# Substitutions in a nanobody against an EF-hand protein

Our target was an EF-hand domain-containing protein from Pseudomonadota, and the sequence may represent just one domain of it. The site was a mostly helical surface with a short connecting loop, where hydrophobic side chains lay among polar and charged ones.

The target sequence: MYSKVDLAMDLERTLARGFDVFRISKVVFDIYQDHGLEITASMDQVLLTLMAMEEGKEFELTESEFLALISKVKAM

The starting binder, a nanobody of 117 residues: EVQLVESGGGLVQPGRSLTLSCAASGSKSSYVFNGWYRQAPGKQRELVAAIILDITKYADSVKGRFTISRDNAKNSIYLQMNSLRPEDTALYYCARLRMRGGVNYYWGQGTQVTVSS

Folding the sequences together gives this model.
């Protein structure tokens, strides 16, 4: 079962190669492909927020905001 | 579909406060972006404040004075504007983004805020 802990780990892993909006977006797409039927409503909000970053600069999180988001995922 | 309606604008003296409201009609779907923009005459529209999930962001010119908030039960967002200055004079718009069935941007008609002695 894909948990909020698994989600947090996958997001943290994207930072190993640096903060990159397009890489994060690809990871989010892969998460939906692999675990789509297991995604909870709160996980879905996080994933859609991250996918929205490609839509424009005003939707982009900074690296520090992304780290804060991961912390919130762990606390869900 | 979704309609956004702003309210709460008006004419106020410098140093005073206003609260703007933006109510969305229709479905109480999750919005991935909730924001306030403003446009002064002859200027480009600028982002004033936003909520991205639980993260709030503010333009430097309004930090410490303005607070954005959201009430999901009322399908609304708010902008508390304190210590208003003449340079805050603008037409204020709310905008919300939903990522369901594609990318959906929703914009209100705007509410005027005028700060003048």
């Amino acid at each position: 079962m894909y948990s909020k802990v698994d989600l947090a780990m996958d997001l943290e892993r994207t930072l190993a190669r640096g903060f990159d909006v397009f890489r994060i977006s690809k990871v989010v797409f892969d998460i939906y492909q692999d675990h789509g039927l297991e995604i909870t409503a709160s996980m879905d909000q996080v994933l859609l927020t991250l996918m929205a970053m490609e839509e424009g600069k005003e939707f982009e999180l900074t690296e520090s905001e992304f780290l804060a988001l991961i912390s919130k995922v762990k606390a869900m | 579909e979704v309609q956004l309606v702003e309210s709460g604008g008006g004419l106020v003296q410098p140093g005073r406060s206003l609260t703007l409201s933006c109510a969305a009609s229709g479905s109480k779907s999750s919005y991935v972006f909730n924001g306030w923009y403003r446009q002064a005459p002859g200027k480009q529209r600028e982002l004033v404040a936003a909520i991205i999930l639980d993260i709030t962001k503010y333009a430097d010119s309004v930090k410490g004075r303005f607070t954005i908030s959201r009430d999901n039960a009322k399908n609304s967002i708010y902008l508390q504007m304190n210590s208003l200055r003449p340079e805050d004079t603008a037409l204020y718009y709310c905008a919300r983004l939903r990522m369901r069935g594609g990318v959906n941007y929703y914009w209100g008609q705007g509410t005027q805020v005028t700060v003048s002695s």

Every structure and outcome here was computed, and none was measured. Numbering runs sequentially along each chain and follows no antibody scheme. Each variant was made from the best design so far, which we'll call the working design, and compared with it.

## Variant 1: Y105W

We began in the binder's CDR3, where Tyr105 rested against the target's Phe59. As a result of Y105W, predicted affinity fell sharply. The variant could not be placed reliably on the target, so we can only infer that tryptophan was too bulky here.

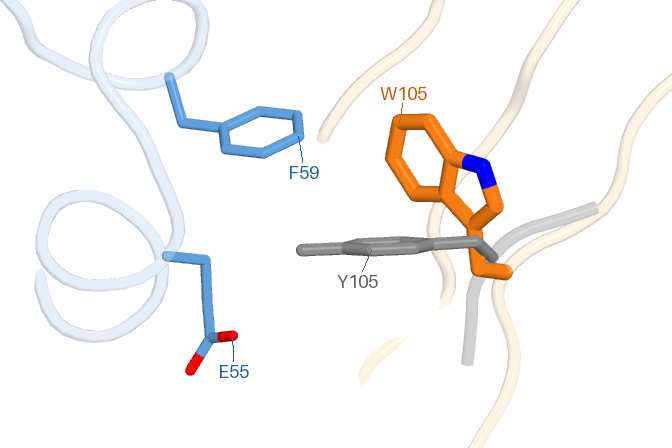
Y105W, overlaid on the earlier pose near target Glu55 and Phe59, with the old side chain gray, the new one orange and target residues blue. Here and below, any dashes link polar atoms that lie close in one sampled model; a bond that most other predictions lack is treated as absent in the text.

## Variant 2: M99Y

Met99, also in CDR3, lay across the target's Leu48, Met51 and Ala52. With M99Y, modelled binding deteriorated relative to the working design. No dependable structure of the complex emerged, but flexible methionine may have followed this hydrophobic stretch of helix better than a rigid ring could.

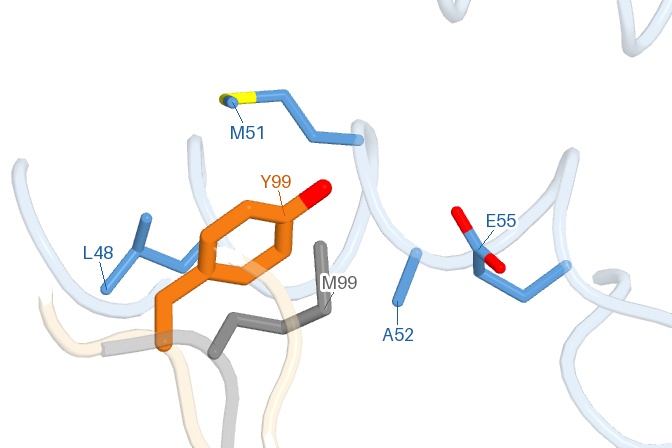
M99Y beside target Leu48, Met51, Ala52 and Glu55.

## Variant 3: L97F

Leu97 was another CDR3 residue touching the target's Phe59. The L97F variant was predicted to engage the target far less strongly than the working design did. Its placement was uncertain. Aromatic rings can pair favorably, but they need room and a suitable angle, which this position perhaps lacked.

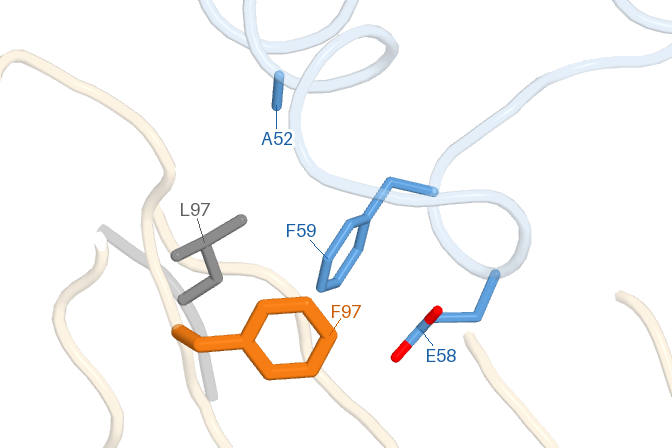
L97F, overlaid on the earlier pose, with target Ala52, Glu58 and Phe59.

## Variant 4: K57Y

In CDR2, Lys57 lay against the target's Glu65, formed a salt bridge with it, and hydrogen-bonded to the backbone of target Glu60. Carrying K57Y, the binder was expected to bind far worse than the working design. The new contacts were unresolved, though removing a positive charge beside a glutamate was a likely cause.

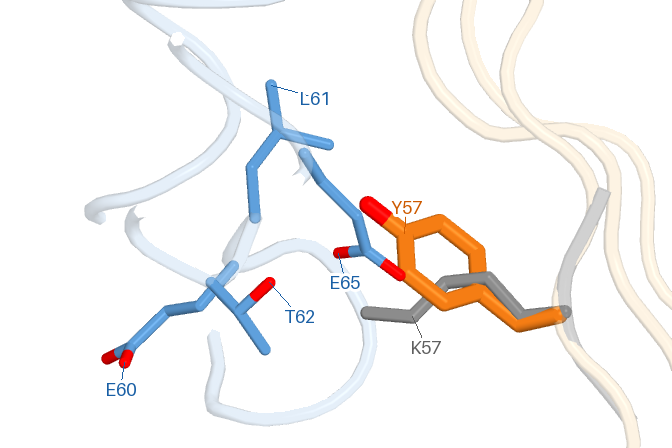
K57Y, overlaid on the earlier pose, with target Glu60, Leu61, Thr62 and Glu65.

## Variant 5: I55V

Nearby in CDR2, Ile55 contacted the target's Leu61 and Glu65. As a result of I55V, computed affinity dropped steeply, and no trustworthy binding arrangement was found. Valine is only one carbon smaller, which suggested that isoleucine's full reach mattered.

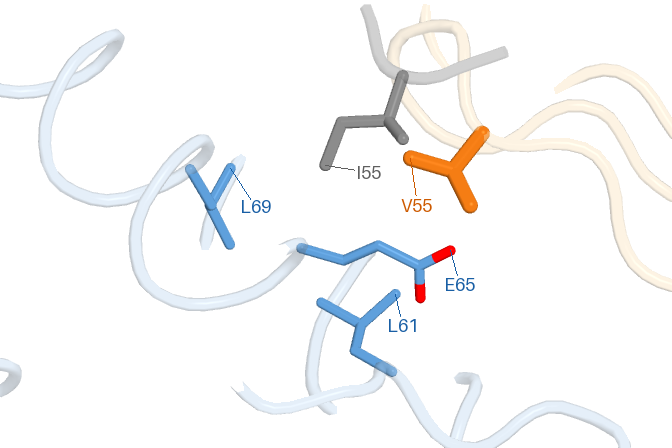
I55V with target Leu61, Glu65 and Leu69.

## Variant 6: L97W

We returned to the binder's Leu97 and its contact with target Phe59. With L97W, predicted binding deteriorated severely, leaving the geometry of the complex in doubt. Both aromatic replacements had now fared badly, pointing to a space suited to a smaller, aliphatic side chain.

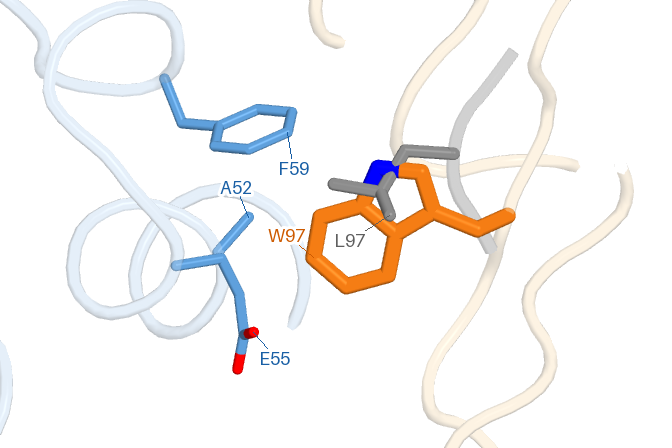
L97W with target Ala52, Glu55 and Phe59.

## Variant 7: V103H

Val103 in CDR3 sat against the target's Glu55. The V103H variant was modelled as engaging the target much less strongly than the working design, which was still the starting sequence. No reliable contacts were available to explain this; perhaps the larger, polar ring was hard to accommodate in the loop as it then stood.

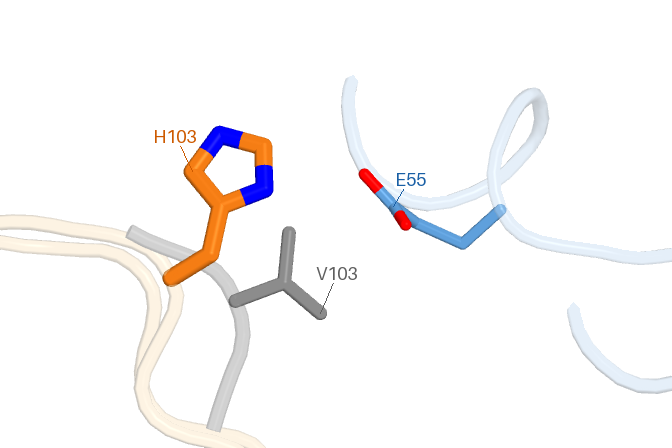
V103H beside target Glu55.

## Variant 8: Y105L

Next, leucine replaced the binder's Tyr105, the ring that leaned on target Phe59. Carrying Y105L, the binder was predicted to bind better, and this became the working design.

Leu105 kept the contact with Phe59, while the binder's Met99 now also reached target Glu55. Taken with the tryptophan result, this suggested that a compact hydrophobic side chain let CDR3 settle more comfortably.

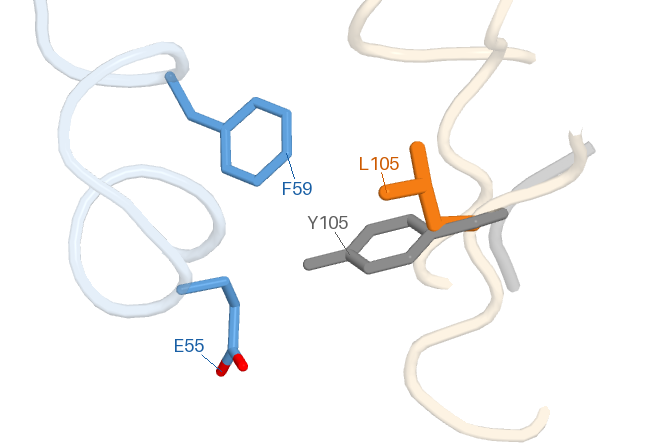
Y105L with target Glu55 and Phe59.

## Variant 9: Y31I

Over in CDR1, Tyr31 only grazed the target's Gln45. As a result of Y31I, predicted affinity increased, and the substitution joined Y105L in the working design.

Ile31 hydrogen-bonded to Gln45 through its backbone. Meanwhile, the binder's Ser30 lost its own hydrogen bond to Gln45, and its Met99 lost touch with target Glu55. Since the new bond came from the main chain, the branched side chain probably helped indirectly, by shaping the loop.

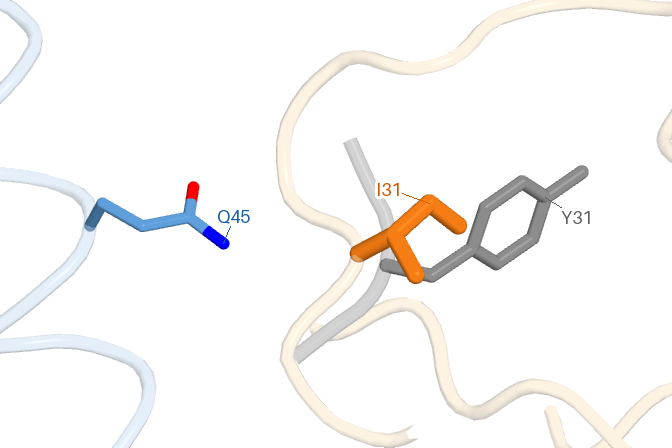
Y31I beside target Gln45.

## Variant 10: V32I

The next CDR1 residue, Val32, nestled against the target's Leu48 and Thr49. With V32I, computed binding deteriorated, so valine stayed.

Ile32 kept those partners and added target Ala52, but the binder's Leu53 lost contact with target Leu69. The extra carbon may have nudged the binder out of position, buying a local contact at the expense of the wider fit.

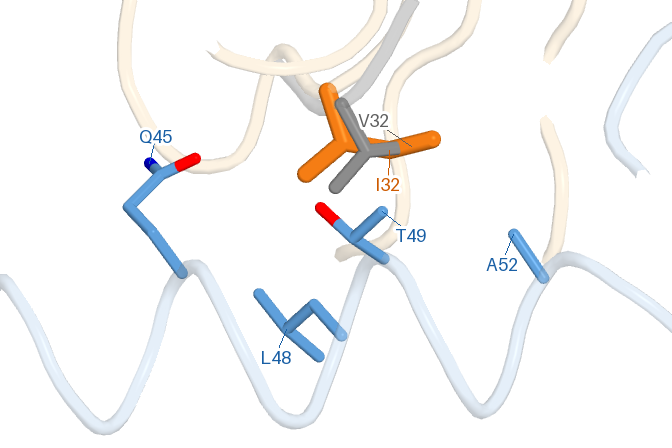
V32I with target Gln45, Leu48, Thr49 and Ala52.

## Variant 11: I31H

Histidine then replaced the binder's Ile31, whose backbone bonded to target Gln45. The I31H variant was predicted to engage the target less strongly than the working design did.

The hydrogen bond survived, although the binder's Lys57 no longer lay closely against target Glu65. Those contacts did not clearly explain the decline, but they suggested that the backbone bond was not the whole of isoleucine's advantage.

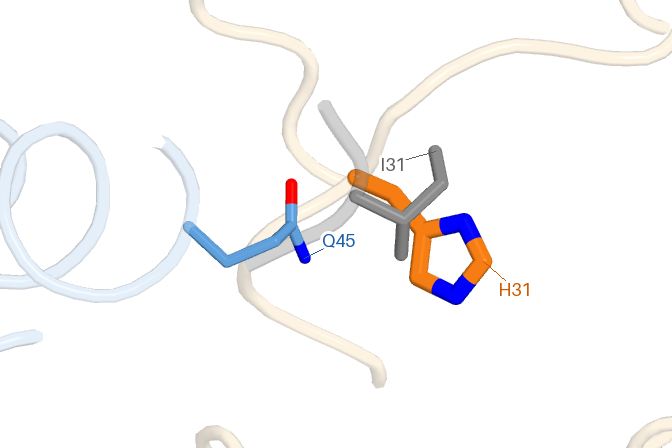
I31H beside target Gln45.

## Variant 12: I31K

The same Ile31, with its backbone link to target Gln45, was next exchanged for lysine. Carrying I31K, the binder was expected to bind far worse than the working design. Its position on the target could not be established. A long, flexible, charged side chain may have supported CDR1 less well than isoleucine.

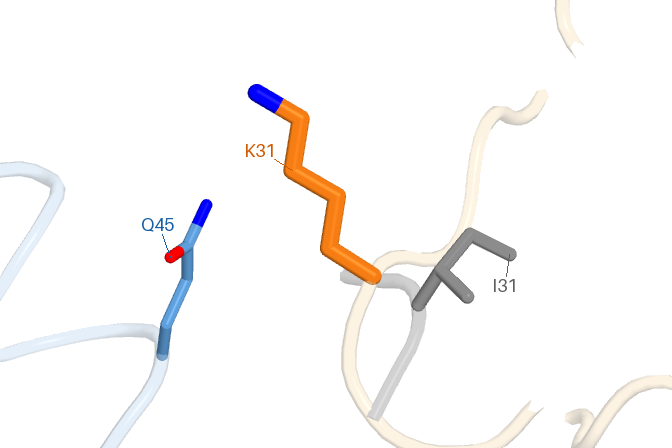
I31K beside target Gln45.

## Variant 13: I31N

Asparagine brought a polar side chain of roughly isoleucine's size to that Gln45-bonded position in CDR1. As a result of I31N, modelled affinity decreased greatly, and Ile31 remained.

Asn31 made no consistent contact with the target. The binder's Val32 traded target Thr49 for Gln45, while its Leu53 and Lys57 lost their close fit against target Leu69 and Glu65, respectively. Such scattered changes supported the idea that a nonpolar, branched residue here helped seat the whole binder.

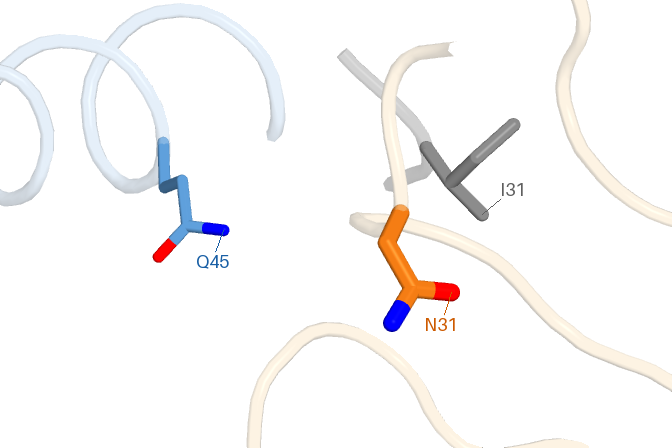
I31N beside target Gln45.

## Variant 14: V103H

Histidine again replaced the binder's Val103, which touched target Glu55, this time in the Y31I/Y105L background. Relative to the working design, predicted binding was essentially unchanged, and the substitution was not kept.

His103 maintained contact with Glu55 and added a hydrogen bond to it, while the binder's Lys57 fitted less closely against target Glu65. Gain and loss may have cancelled. Notice that the same substitution had been very costly earlier, so its effect depended on the surrounding sequence.

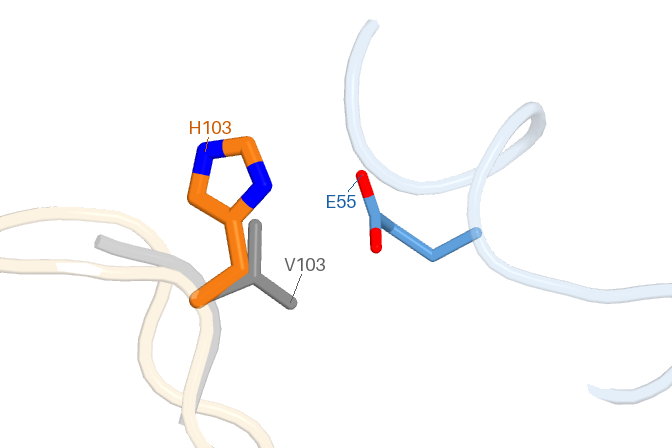
V103H with target Glu55.

## Variant 15: R100Y

In the working design, Arg100 of CDR3 formed a salt bridge with the target's Asp44 and touched its Leu48. The R100Y variant was predicted to engage the target more strongly, and it became the working design.

Yet Tyr100 had no lasting target contact, and the binder's Leu53 and Lys57 lost close contact with target Val46 and Glu65, respectively. The contacts did not explain the gain. An exposed salt bridge can be worth little once its charges have shed water, and tyrosine might have favored a useful loop shape.

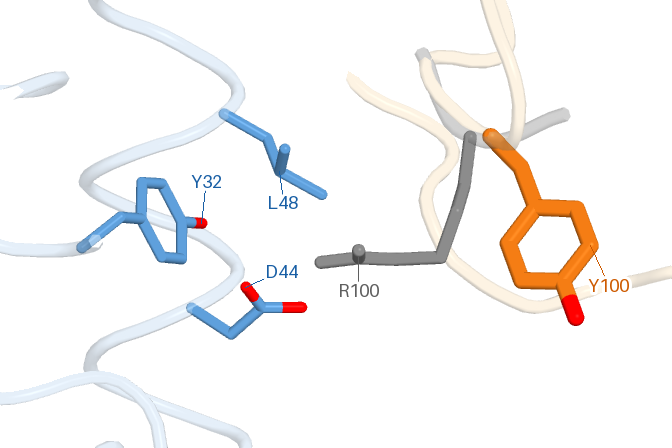
R100Y with the target's Tyr32, Asp44 and Leu48.

## Variant 16: D54P

Asp54 in CDR2 lay against the target's Lys72 and formed a salt bridge with it. Carrying D54P, the binder was computed to bind far worse than the working design, and no convincing complex emerged. Proline removed the negative charge and also restricted the backbone, and either could have been responsible.

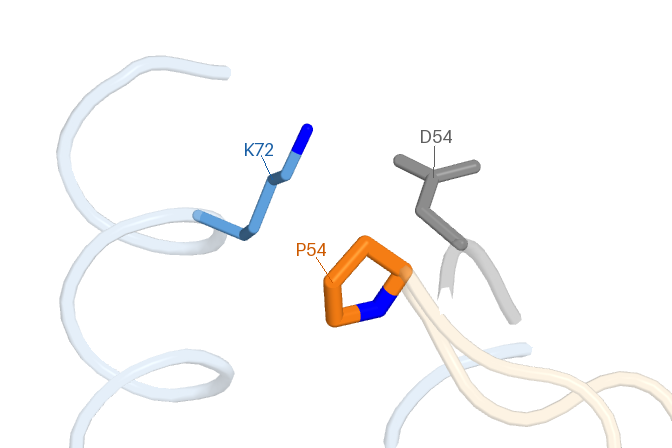
D54P beside target Lys72.

## Variant 17: I52W

Ile52 in CDR2 fitted against the target's Phe59 and Leu61. As a result of I52W, predicted affinity decreased sharply, so isoleucine stayed.

Trp52 still touched Leu61 but exchanged Phe59 for target Thr49, and the binder's Leu53 regained target Val46. The large ring probably could not occupy isoleucine's place beside Phe59, and the new contacts apparently did not compensate.

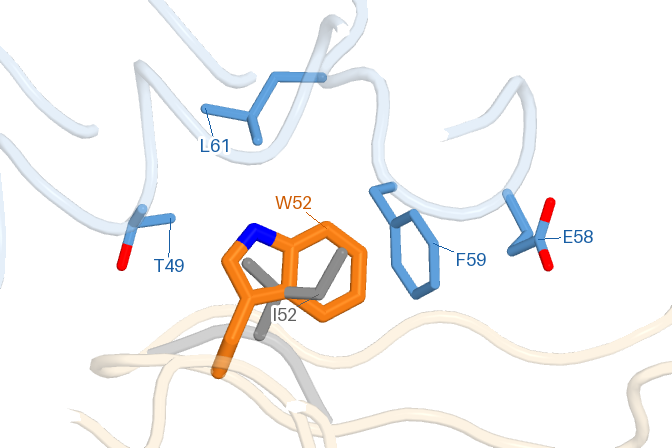
I52W with target Thr49, Glu58, Phe59 and Leu61.

## Y31I/R100Y/Y105L

The best design overall carried Y31I/R100Y/Y105L. It was predicted to bind far better than the starting nanobody, and its interface was modelled with confidence.

Its sequence: EVQLVESGGGLVQPGRSLTLSCAASGSKSSIVFNGWYRQAPGKQRELVAAIILDITKYADSVKGRFTISRDNAKNSIYLQMNSLRPEDTALYYCARLRMYGGVNLYWGQGTQVTVSS

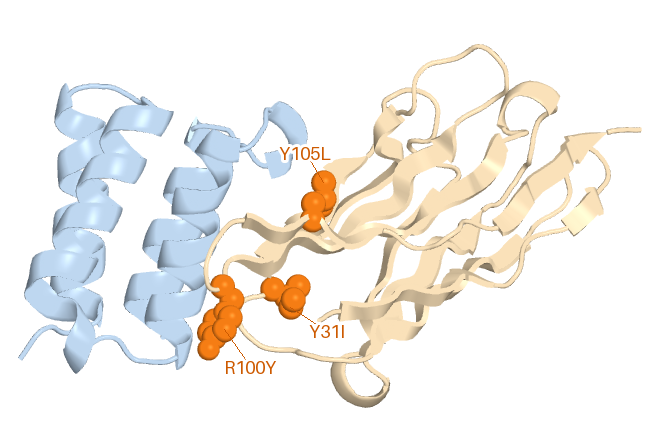
The whole final complex, with the target pale blue, the binder pale orange and the side chains that differ from the start as orange spheres.

So what did this target want from a binder? Around target Phe59, the predictions favored medium-sized aliphatic side chains, namely the binder's Ile52, Leu97 and Leu105, alongside its untested Phe33. On the helix bearing target Leu48, they favored the binder's small Val32 and flexible Met99. Beside target Leu61, they preferred the full length of the binder's Ile55.

Around that hydrophobic center, they favored keeping complementary charges in CDR2, with Asp54 facing target Lys72 and Lys57 retaining its salt bridge to target Glu65. The binder's framework residues Tyr37 and Leu47 met target Glu58, and its Leu53 touched target Gln45, Thr49 and Leu69, though these positions were never varied.

Other preferences seemed indirect. Isoleucine was the best residue tried at binder position 31, where the backbone made the bond, and tyrosine outdid arginine at position 100 without a steady contact. At position 103, histidine at best matched valine.

The predictions argued against aromatic rings at binder positions 52, 97, 99 and 105, against polar or charged side chains at 31, and against enlarging Val32, shortening Ile55 or giving up the CDR2 charges. Overall, they favored side chains of well-matched size and shape over those that simply added a contact.